The target is a GNAT family N-acetyltransferase from Vagococcus carniphilus.

Target sequence: MITTLPIEEKNNFHLVVIVEGEVVGTLMLSRTNQTTMRIEQVAISKKVQGQGLGVTLIEYAEEFSSELGFQYIFLTGRESAWSFYEKLGYQGNDVVEMNGTIRIKEFNKIIRVKEMETNG

Starting nanobody, numbered sequentially rather than by an antibody scheme: QVQLQESGGGLVQAGGSLRLSCAASGTSQRPDRAGWYRQAPGKERELVASIFREDRINYADSVKGRFTISRDNAKNTVYLQMNSLKPEDTAVYYCAVFIGASRGLFILELYWGQGTQVTVSS

Modelled complex:
């Protein structure tokens, strides 16, 4: 399905990372509003974890969102990924929730600060 | 058939400078994102500097003011100028690029260089 909307008007962006012809990572960006993007459905192949692939994918998502003018990213992190997001500069809130037997938290990051002197 | 060739690493005394290069071959496409990463023994690979699309540049806090990322689109080459080097900058430095096409689904091909050793002695 092909949308005719300009990229600035899209609500969802699906990112797929390929290494040597193989899909090794995915995520979706969903627009919450004009300033806030949400990262969803993050999946990184276990065979390539530890090689910086997850970091690189999240950084791409942040830079892409910043180029479109977004200021904030939110995401829900499973407990096994809390340290990963914290190392990337995400702030977890104080509320721990359950998704089945898995503990989850909301995380946020300021990815763009509007200032007259430093626009990139 | 895309290949990244890194060069410019080596041994240097603290306070010295090095310039790393990463030349992309096997493609005429400009990388959507190019970056330098580093990995010291026993540590995870970390971002050093990146250029996203036209001119969005980001630096790790530990290198701001000392390192400068740049690129030459005609040579399809990304550079990292490293000044005022410190022993803690010792690591293998990797170039990474995303090359992608937009078709309603963003398909990004990630390529890593082989790494180049930078060693800063006191």
């Amino acid at each position: 399905m092909i949308t005719t909307l300009p990229i600035e008007e899209k609500n969802n962006f699906h990112l797929v990372v390929i290494v040597e012809g193989e899909v090794v990572g995915t995520l979706m960006l969903s627009r919450t509003n004009q300033t806030t993007m949400r990262i969803e459905q993050v999946a990184i192949s276990k065979k390539v974890q530890g090689q910086g692939l997850g970091v690189t994918l999240i950084e791409y998502a942040e830079e892409f969102s910043s180029e479109l003018g977004f200021q904030y990213i939110f995401l829900t992190g499973r407990e096994s990924a809390w340290s990963f997001y914290e190392k990337l500069g995400y702030q977890g809130n104080d509320v721990v929730e359950m998704n089945g037997t898995i503990r989850i938290k909301e995380f946020n990051k300021i990815i763009r600060v509007k200032e007259m002197e430093t626009n990139g | 058939q895309v290949q990244l060739q890194e060069s410019g690493g080596g041994l240097v005394q603290a306070g010295g400078s090095l310039r790393l290069s990463c030349a992309a071959s096997g493609t005429s496409q400009r990388p959507d994102r190019a970056g330098w990463y580093r990995q010291a023994p026993g540590k995870e690979r970390e971002l050093v500097a990146s250029i996203f699309r036209e001119d969005r540049i980001n630096y790790a806090d530990s290198v701001k003011g000392r390192f400068t990322i740049s690129r030459d689109n005609a040579k399809n080459t990304v550079y990292l100028q490293m000044n005022s080097l410190k022993p803690e900058d010792t690591a293998v430095y990797y170039c990474a690029v995303f090359i992608g096409a937009s078709r309603g689904l963003f398909i990004l091909e990630l390529y890593w260089g082989q790494g180049t050793q930078v060693t800063v002695s006191s």

All structures and outcomes described here are computed predictions, not experimental measurements.

## Trial 1: F52L and L108A

F52L in CDR2 with L108A in CDR3 is predicted to weaken binding greatly. In the starting design, F52 rests against target helix residues Y60, E63, F64 and E67. L108 contacts target L15 and Y60, and its backbone pairs with strand residues V16 and I18. The variant has no reliable pose, perhaps because the smaller side chains leave these surfaces underfilled. The starting design remains the template, the best design so far on which each trial builds.

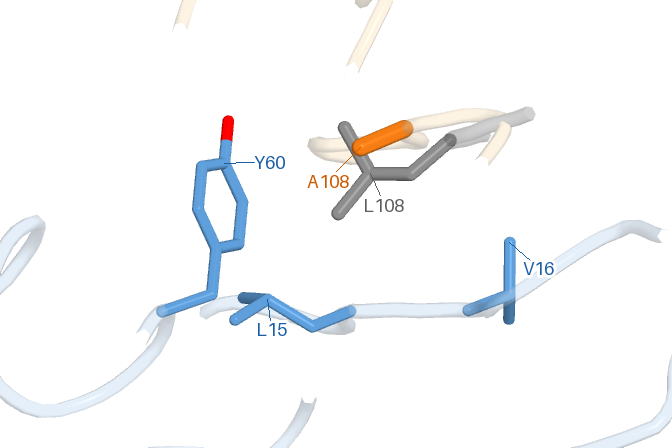
L108A near target L15, V16 and Y60, with the old side chain gray, the new one orange and target residues blue. Dashes in these pictures mark polar contacts in a single prediction; a bond that most other predictions lack is treated as absent in the text.

## Trial 2: P31I and G100F

With P31I in CDR1 and G100F in CDR3, the design ranks higher. Position 31 has no lasting target contact before or after, while F100 grazes target Y60, which the glycine did not reach. Binder L105 and F106 lose contacts with target H14. So small an added contact hardly explains the gain, and altered loop flexibility may contribute. Both replacements enter the template.

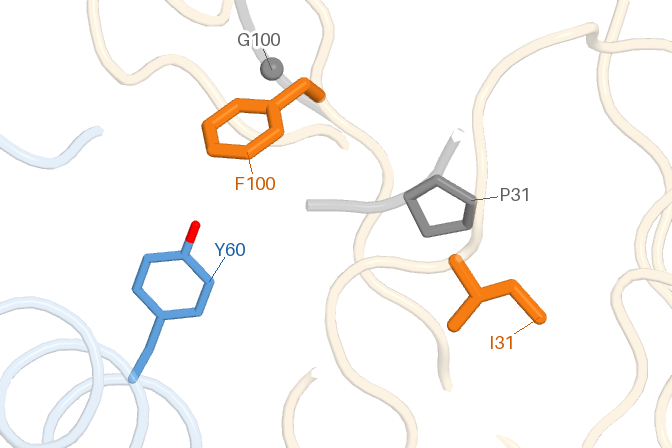
G100F and P31I, shown with target Y60.

## Trial 3: R33Y and E54S

R33Y in CDR1 with E54S in CDR2 leaves predicted binding essentially unchanged. R33 forms salt bridges with target E59 and E63, whereas the tyrosine lies against T56 and Y60. S54 gains a hydrogen bond to target E63, and binder framework residues E44 and R45 reach the target's G50–Q51 loop. These gains may offset the lost charge pairing. Neither replacement is kept.

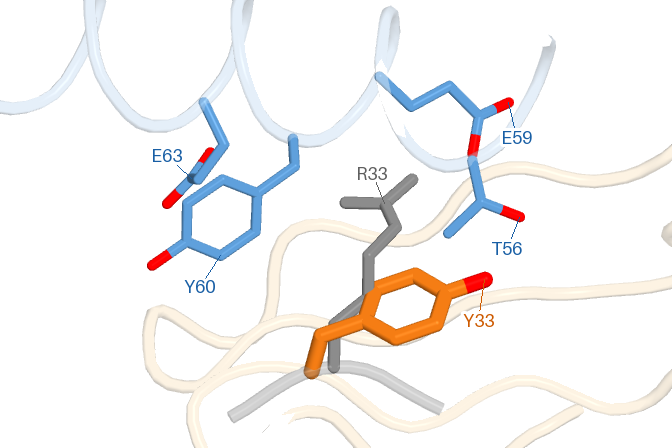
R33Y with target T56, E59, Y60 and E63.

## Trial 4: R33Y and I107E

Pairing R33Y with I107E in CDR3 is predicted to destabilize the complex severely. Y33 hydrogen-bonds to target E59 but cannot supply the arginine's charge. I107 lies against target I18, whereas the glutamate only brushes V16 and I18. A carboxylate suits this nonpolar strand surface poorly, which probably adds to the cost.

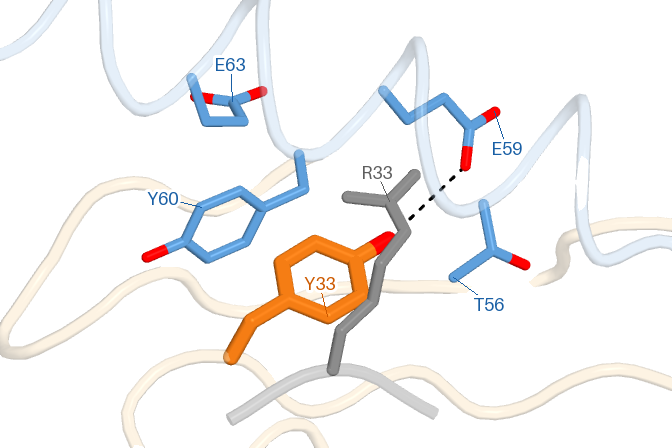
R33Y beside target T56, E59, Y60 and E63.

## Trial 5: R33N and R56Y

R33N with the CDR2 replacement R56Y ranks far lower. In the template, R33 pairs with target E59 and E63, while R56 contacts E63 and hydrogen-bonds to S66. The variant cannot be placed with confidence. Removing positive charge opposite this glutamate-rich helix is a plausible cause.

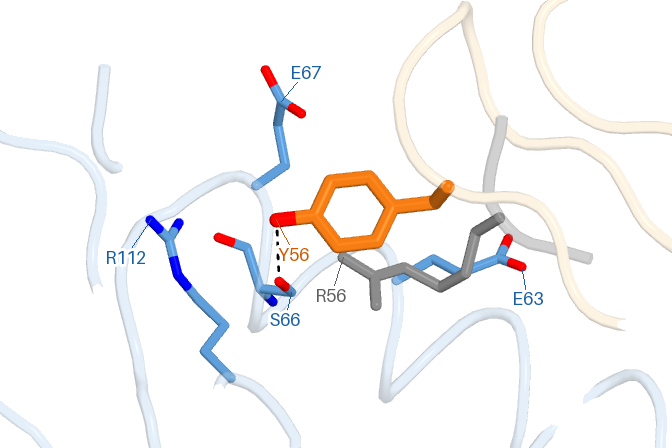
R56Y with target E63, S66, E67 and R112.

## Trial 6: S50Q and F106A

Together, S50Q in CDR2 and F106A in CDR3 are predicted to diminish binding sharply. Neither residue at position 50 holds a steady target contact. F106 fills a hydrophobic patch of target F13, L15 and F64; alanine still pairs with the strand backbone, but its side chain reaches only L15. The pose shifts, and binder D32, R33 and F52 lose helix contacts, suggesting that bulk at 106 helps seat the nanobody.

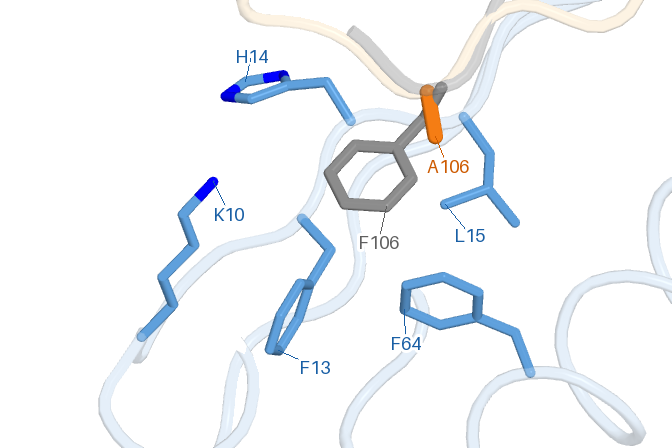
F106A with target K10, F13, H14, L15 and F64.

## Trial 7: R33Y and I107V

Combining R33Y with I107V gives a much lower ranking. Y33 hydrogen-bonds to target T56, and the salt bridges to E59 and E63 disappear. V107 still meets target I18, although binder E109 no longer does. Lost charge pairing and thinner coverage of the strand may both matter.

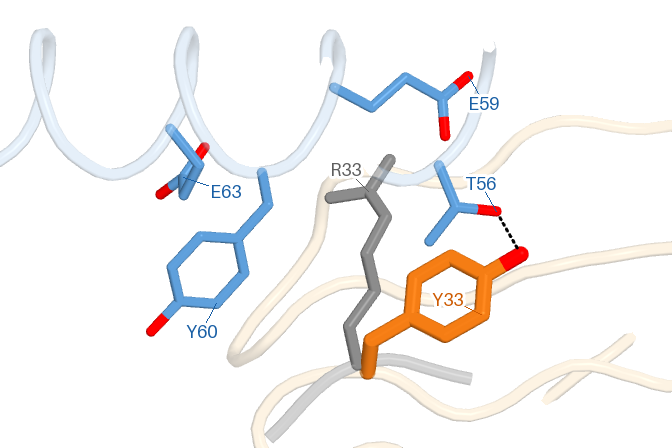
R33Y among target T56, E59, Y60 and E63.

## Trial 8: D32Y and F98Y

D32Y in CDR1 with F98Y in CDR3 is predicted to weaken binding. Y32 still touches target Y60 but lacks the aspartate's hydrogen bond to it. Y98 gains a hydrogen bond to target T56 and gives up V17. The pose moves, and binder R33 and F52 lose contact with Y60, so the larger side chains may crowd this region.

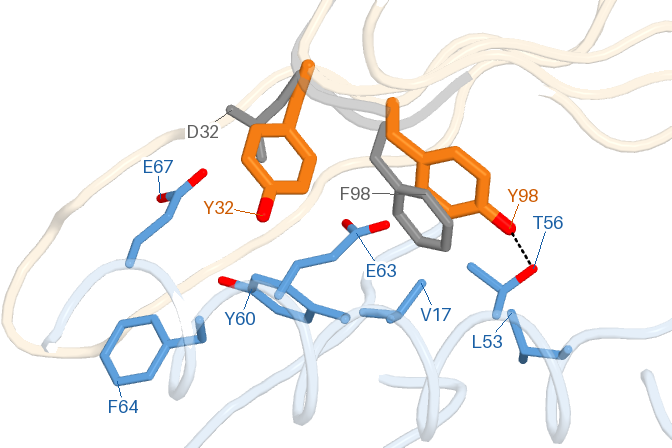
F98Y and D32Y with target residues including V17, T56 and Y60.

## Trial 9: R56Y and N58T

The CDR2 pair R56Y and N58T ranks far below the template. Position 56 leaves target E63 and S66 and, in a shifted pose, lies against K114. T58 loses the asparagine's faint contact with target E63. Tyrosine appears to be a poor substitute for arginine at this acidic, polar site, though its effect is not isolated.

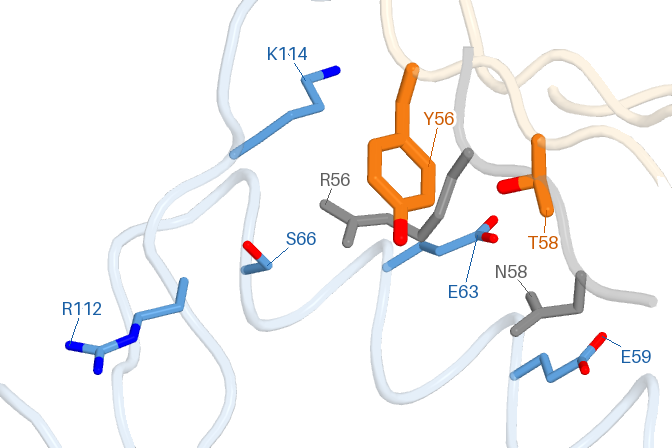
R56Y and N58T with target E59, E63, S66, R112 and K114.

## Trial 10: F106I and L108I

F106I and L108I, both in CDR3, are predicted to diminish binding. I106 retains the target's F13, L15 and F64 patch, I108 adds contacts with L15 and V17, and backbone pairing persists. However, binder F98 loses target V17, and binder E109 loses I18. The β-branched side chains may disturb their neighbors, but the contacts do not clearly explain the decline.

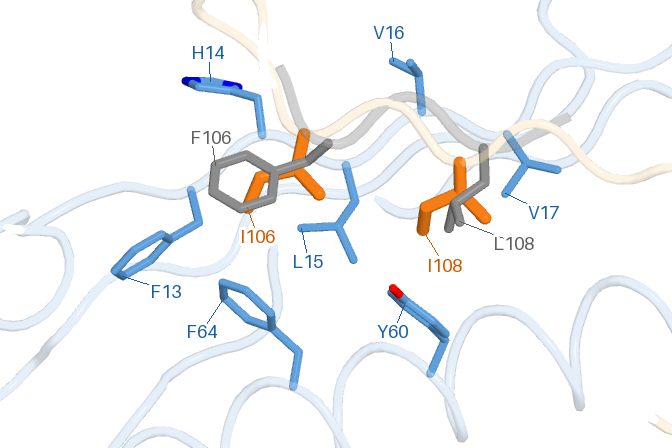
F106I and L108I with target F13 through V17, Y60 and F64.

## Trial 11: E54S and E109D

E54S with E109D in CDR3 is predicted to strengthen binding. Serine replaces a glutamate that has no steady contact and hydrogen-bonds to target E63, while the shorter D109 largely withdraws from target I18. As in trial 3, binder E44 and R45 engage the target's G50–Q51 loop, which points to the shared E54S as the source of these contacts. Binder R33 and R53 lose salt bridges to target E63 and E67, respectively, but removing a negative charge near the acidic helix may outweigh this. Both replacements join the template.

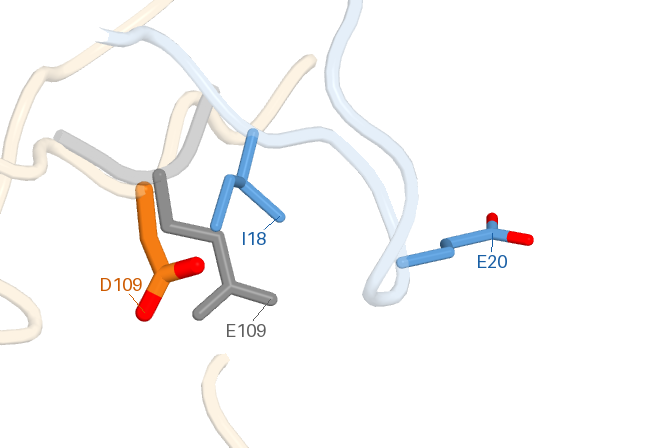
E109D with target I18 and E20.

## Trial 12: I107G and L108M

For I107G with L108M, the prediction is a strongly destabilized complex. In the template, I107 covers target V16 and I18, while L108 pairs with their backbone and touches Y60. No dependable pose emerges for the variant. Glycine removes a hydrophobic side chain and favors a flexible backbone, which could loosen the strand pairing.

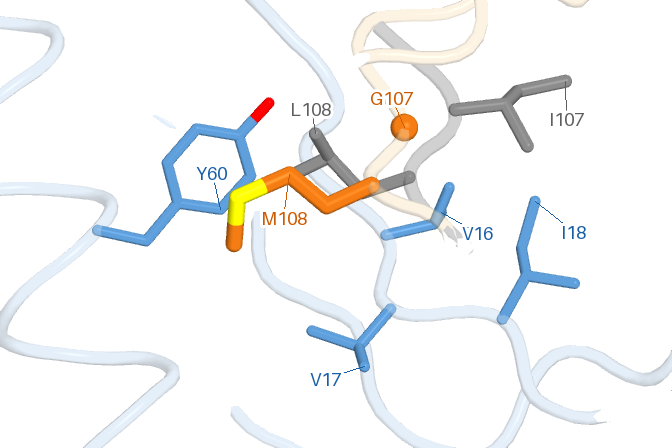
L108M and I107G with target V16, V17, I18 and Y60.

## Trial 13: Q29L and L105S

Q29L in CDR1 with L105S in CDR3 ranks much lower. Position 29 makes no persistent target contact in either design, and both residues at 105 only skim target H14. The contacts do not account for this result.

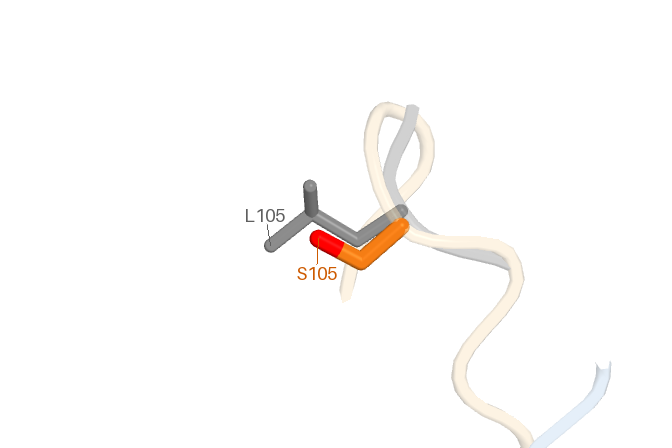
L105S, with no target residue close enough to be drawn.

## Trial 14: R33Y and F106L

Introducing R33Y with F106L is predicted to weaken binding. Y33 exchanges the salt bridge to target E59 for a hydrogen bond to T56, and binder N58 also loses its hydrogen bond to E59. L106 gives up target K10 but keeps F13, L15, F64 and the backbone bond to V16. With that patch still covered, the losses at E59 seem the likelier cause.

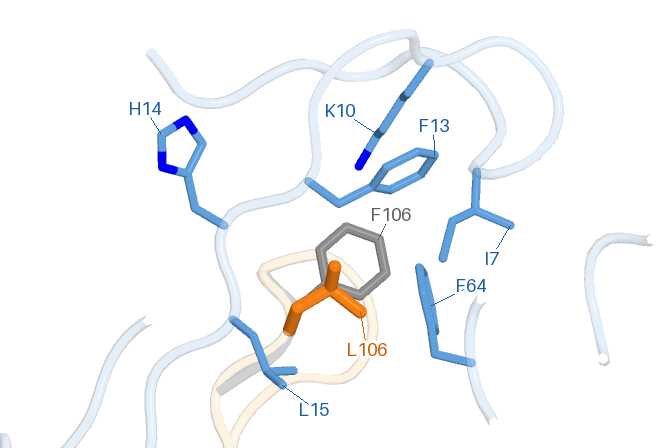
F106L with target I7, K10, F13, H14, L15 and F64.

## Trial 15: R33K and R56I

R33K and R56I together are predicted to diminish binding greatly. K33 preserves the salt bridge to target E59 but no longer touches Y60. I56 stays against target E63 yet cannot form the template arginine's salt bridge to it. Binder R45, L47 and F52 also lose contacts. Retaining a positive charge at 33 is apparently not enough in this pair.

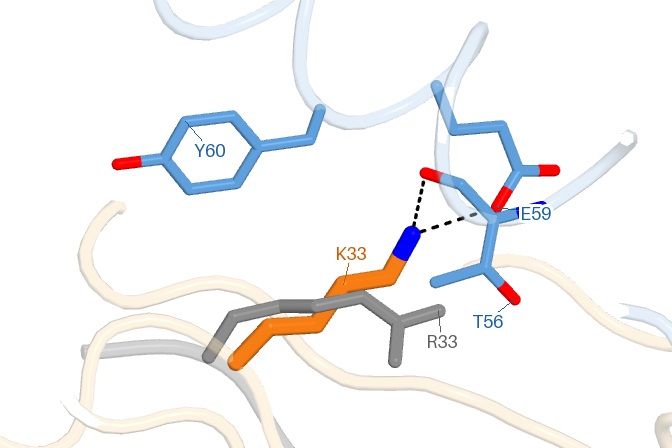
R33K with target T56, E59 and Y60.

## Trial 16: F52I and L110I

With F52I in CDR2 and L110I in CDR3, the ranking falls steeply. F52 spans target E59, Y60 and E63, whereas isoleucine makes only glancing contact with E63 and E67. I110 keeps target V17 and the backbone bond to I18 but loses V19. Binder R45, L47 and S50 lose contacts too, consistent with a poorer fit along both helix and strand.

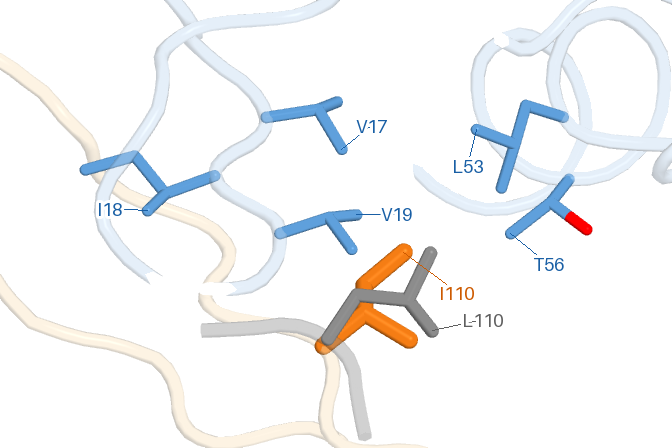
L110I with target V17, I18, V19, L53 and T56.

## Trial 17: R33S and F52Y

R33S with F52Y is predicted to destabilize the complex markedly. In the template, both positions contact target E59 and Y60; the variant's pose is too uncertain to interpret. Serine lacks the arginine's reach and charge, and the tyrosine hydroxyl may fit poorly against the helix.

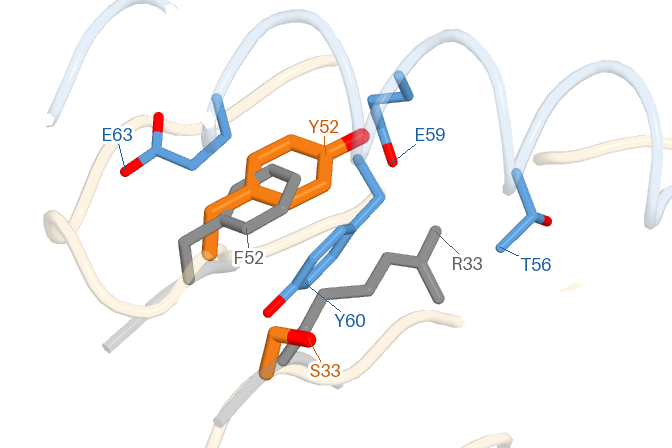
F52Y and R33S laid onto the template's pose, with target T56, E59, Y60 and E63.

## Trial 18: F98G and F106L

F98G with F106L is predicted to boost binding. Glycine gives up the phenylalanine's contacts with target V17, T56 and Y60. L106 keeps the F13, L15 and F64 patch and adds a backbone hydrogen bond to target H14. Binder F100 settles against target Y60 as D32 and R33 leave it, and binder R56 reaches the backbone of target I111. Removing the ring at 98 may let CDR3 reseat, although F98G is never tested alone. Both replacements are kept.

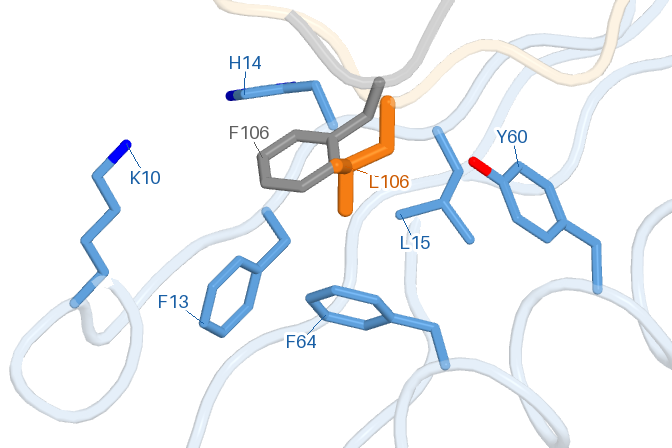
F106L with target K10, F13, H14, L15, Y60 and F64.

## What the target favors

The best design comes from trial 18 and carries P31I, E54S, F98G, G100F, F106L and E109D. It ranks far above the starting nanobody and has a confidently predicted interface.

Final sequence: QVQLQESGGGLVQAGGSLRLSCAASGTSQRIDRAGWYRQAPGKERELVASIFRSDRINYADSVKGRFTISRDNAKNTVYLQMNSLKPEDTAVYYCAVGIFASRGLLILDLYWGQGTQVTVSS

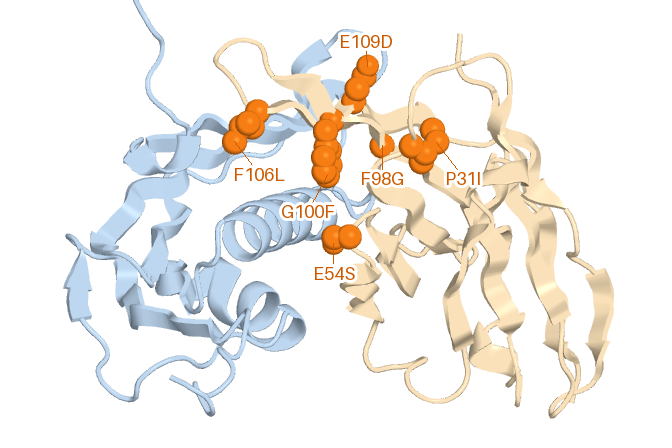
The final complex, with the target pale blue, the binder pale orange and side chains that differ from the start as orange spheres.

The predictions favor a CDR3 that pairs as a strand with target H14, V16 and I18 through the backbone of binder positions 106, 108 and 110. Its side chains are best kept hydrophobic: leucine or phenylalanine at 106 for target F13, L15 and F64, isoleucine at 107 over V16 and I18, and leucine at 108 and 110 against V17, Y60 and V19. Phenylalanine at 100 covers target Y60, and with it present, position 98 needs no large side chain.

Along the target's acidic helix, the predictions favor binder R33 opposite E59, F52 against E59 and E63, a neutral hydrogen-bond donor such as S54 near E63, and R56 by E63 and S66. Binder framework residues Y37, E44, R45 and L47 extend the interface over the target's G50–T56 segment.

Because replacements are tested in pairs, individual costs remain inferences. The predictions argue against replacing binder R33, F52 or R56, placing charge or glycine at 107, or shrinking 106 or 108 to alanine. Even conservative changes to isoleucine at 106, 108 and 110 appear only in lower-ranking designs.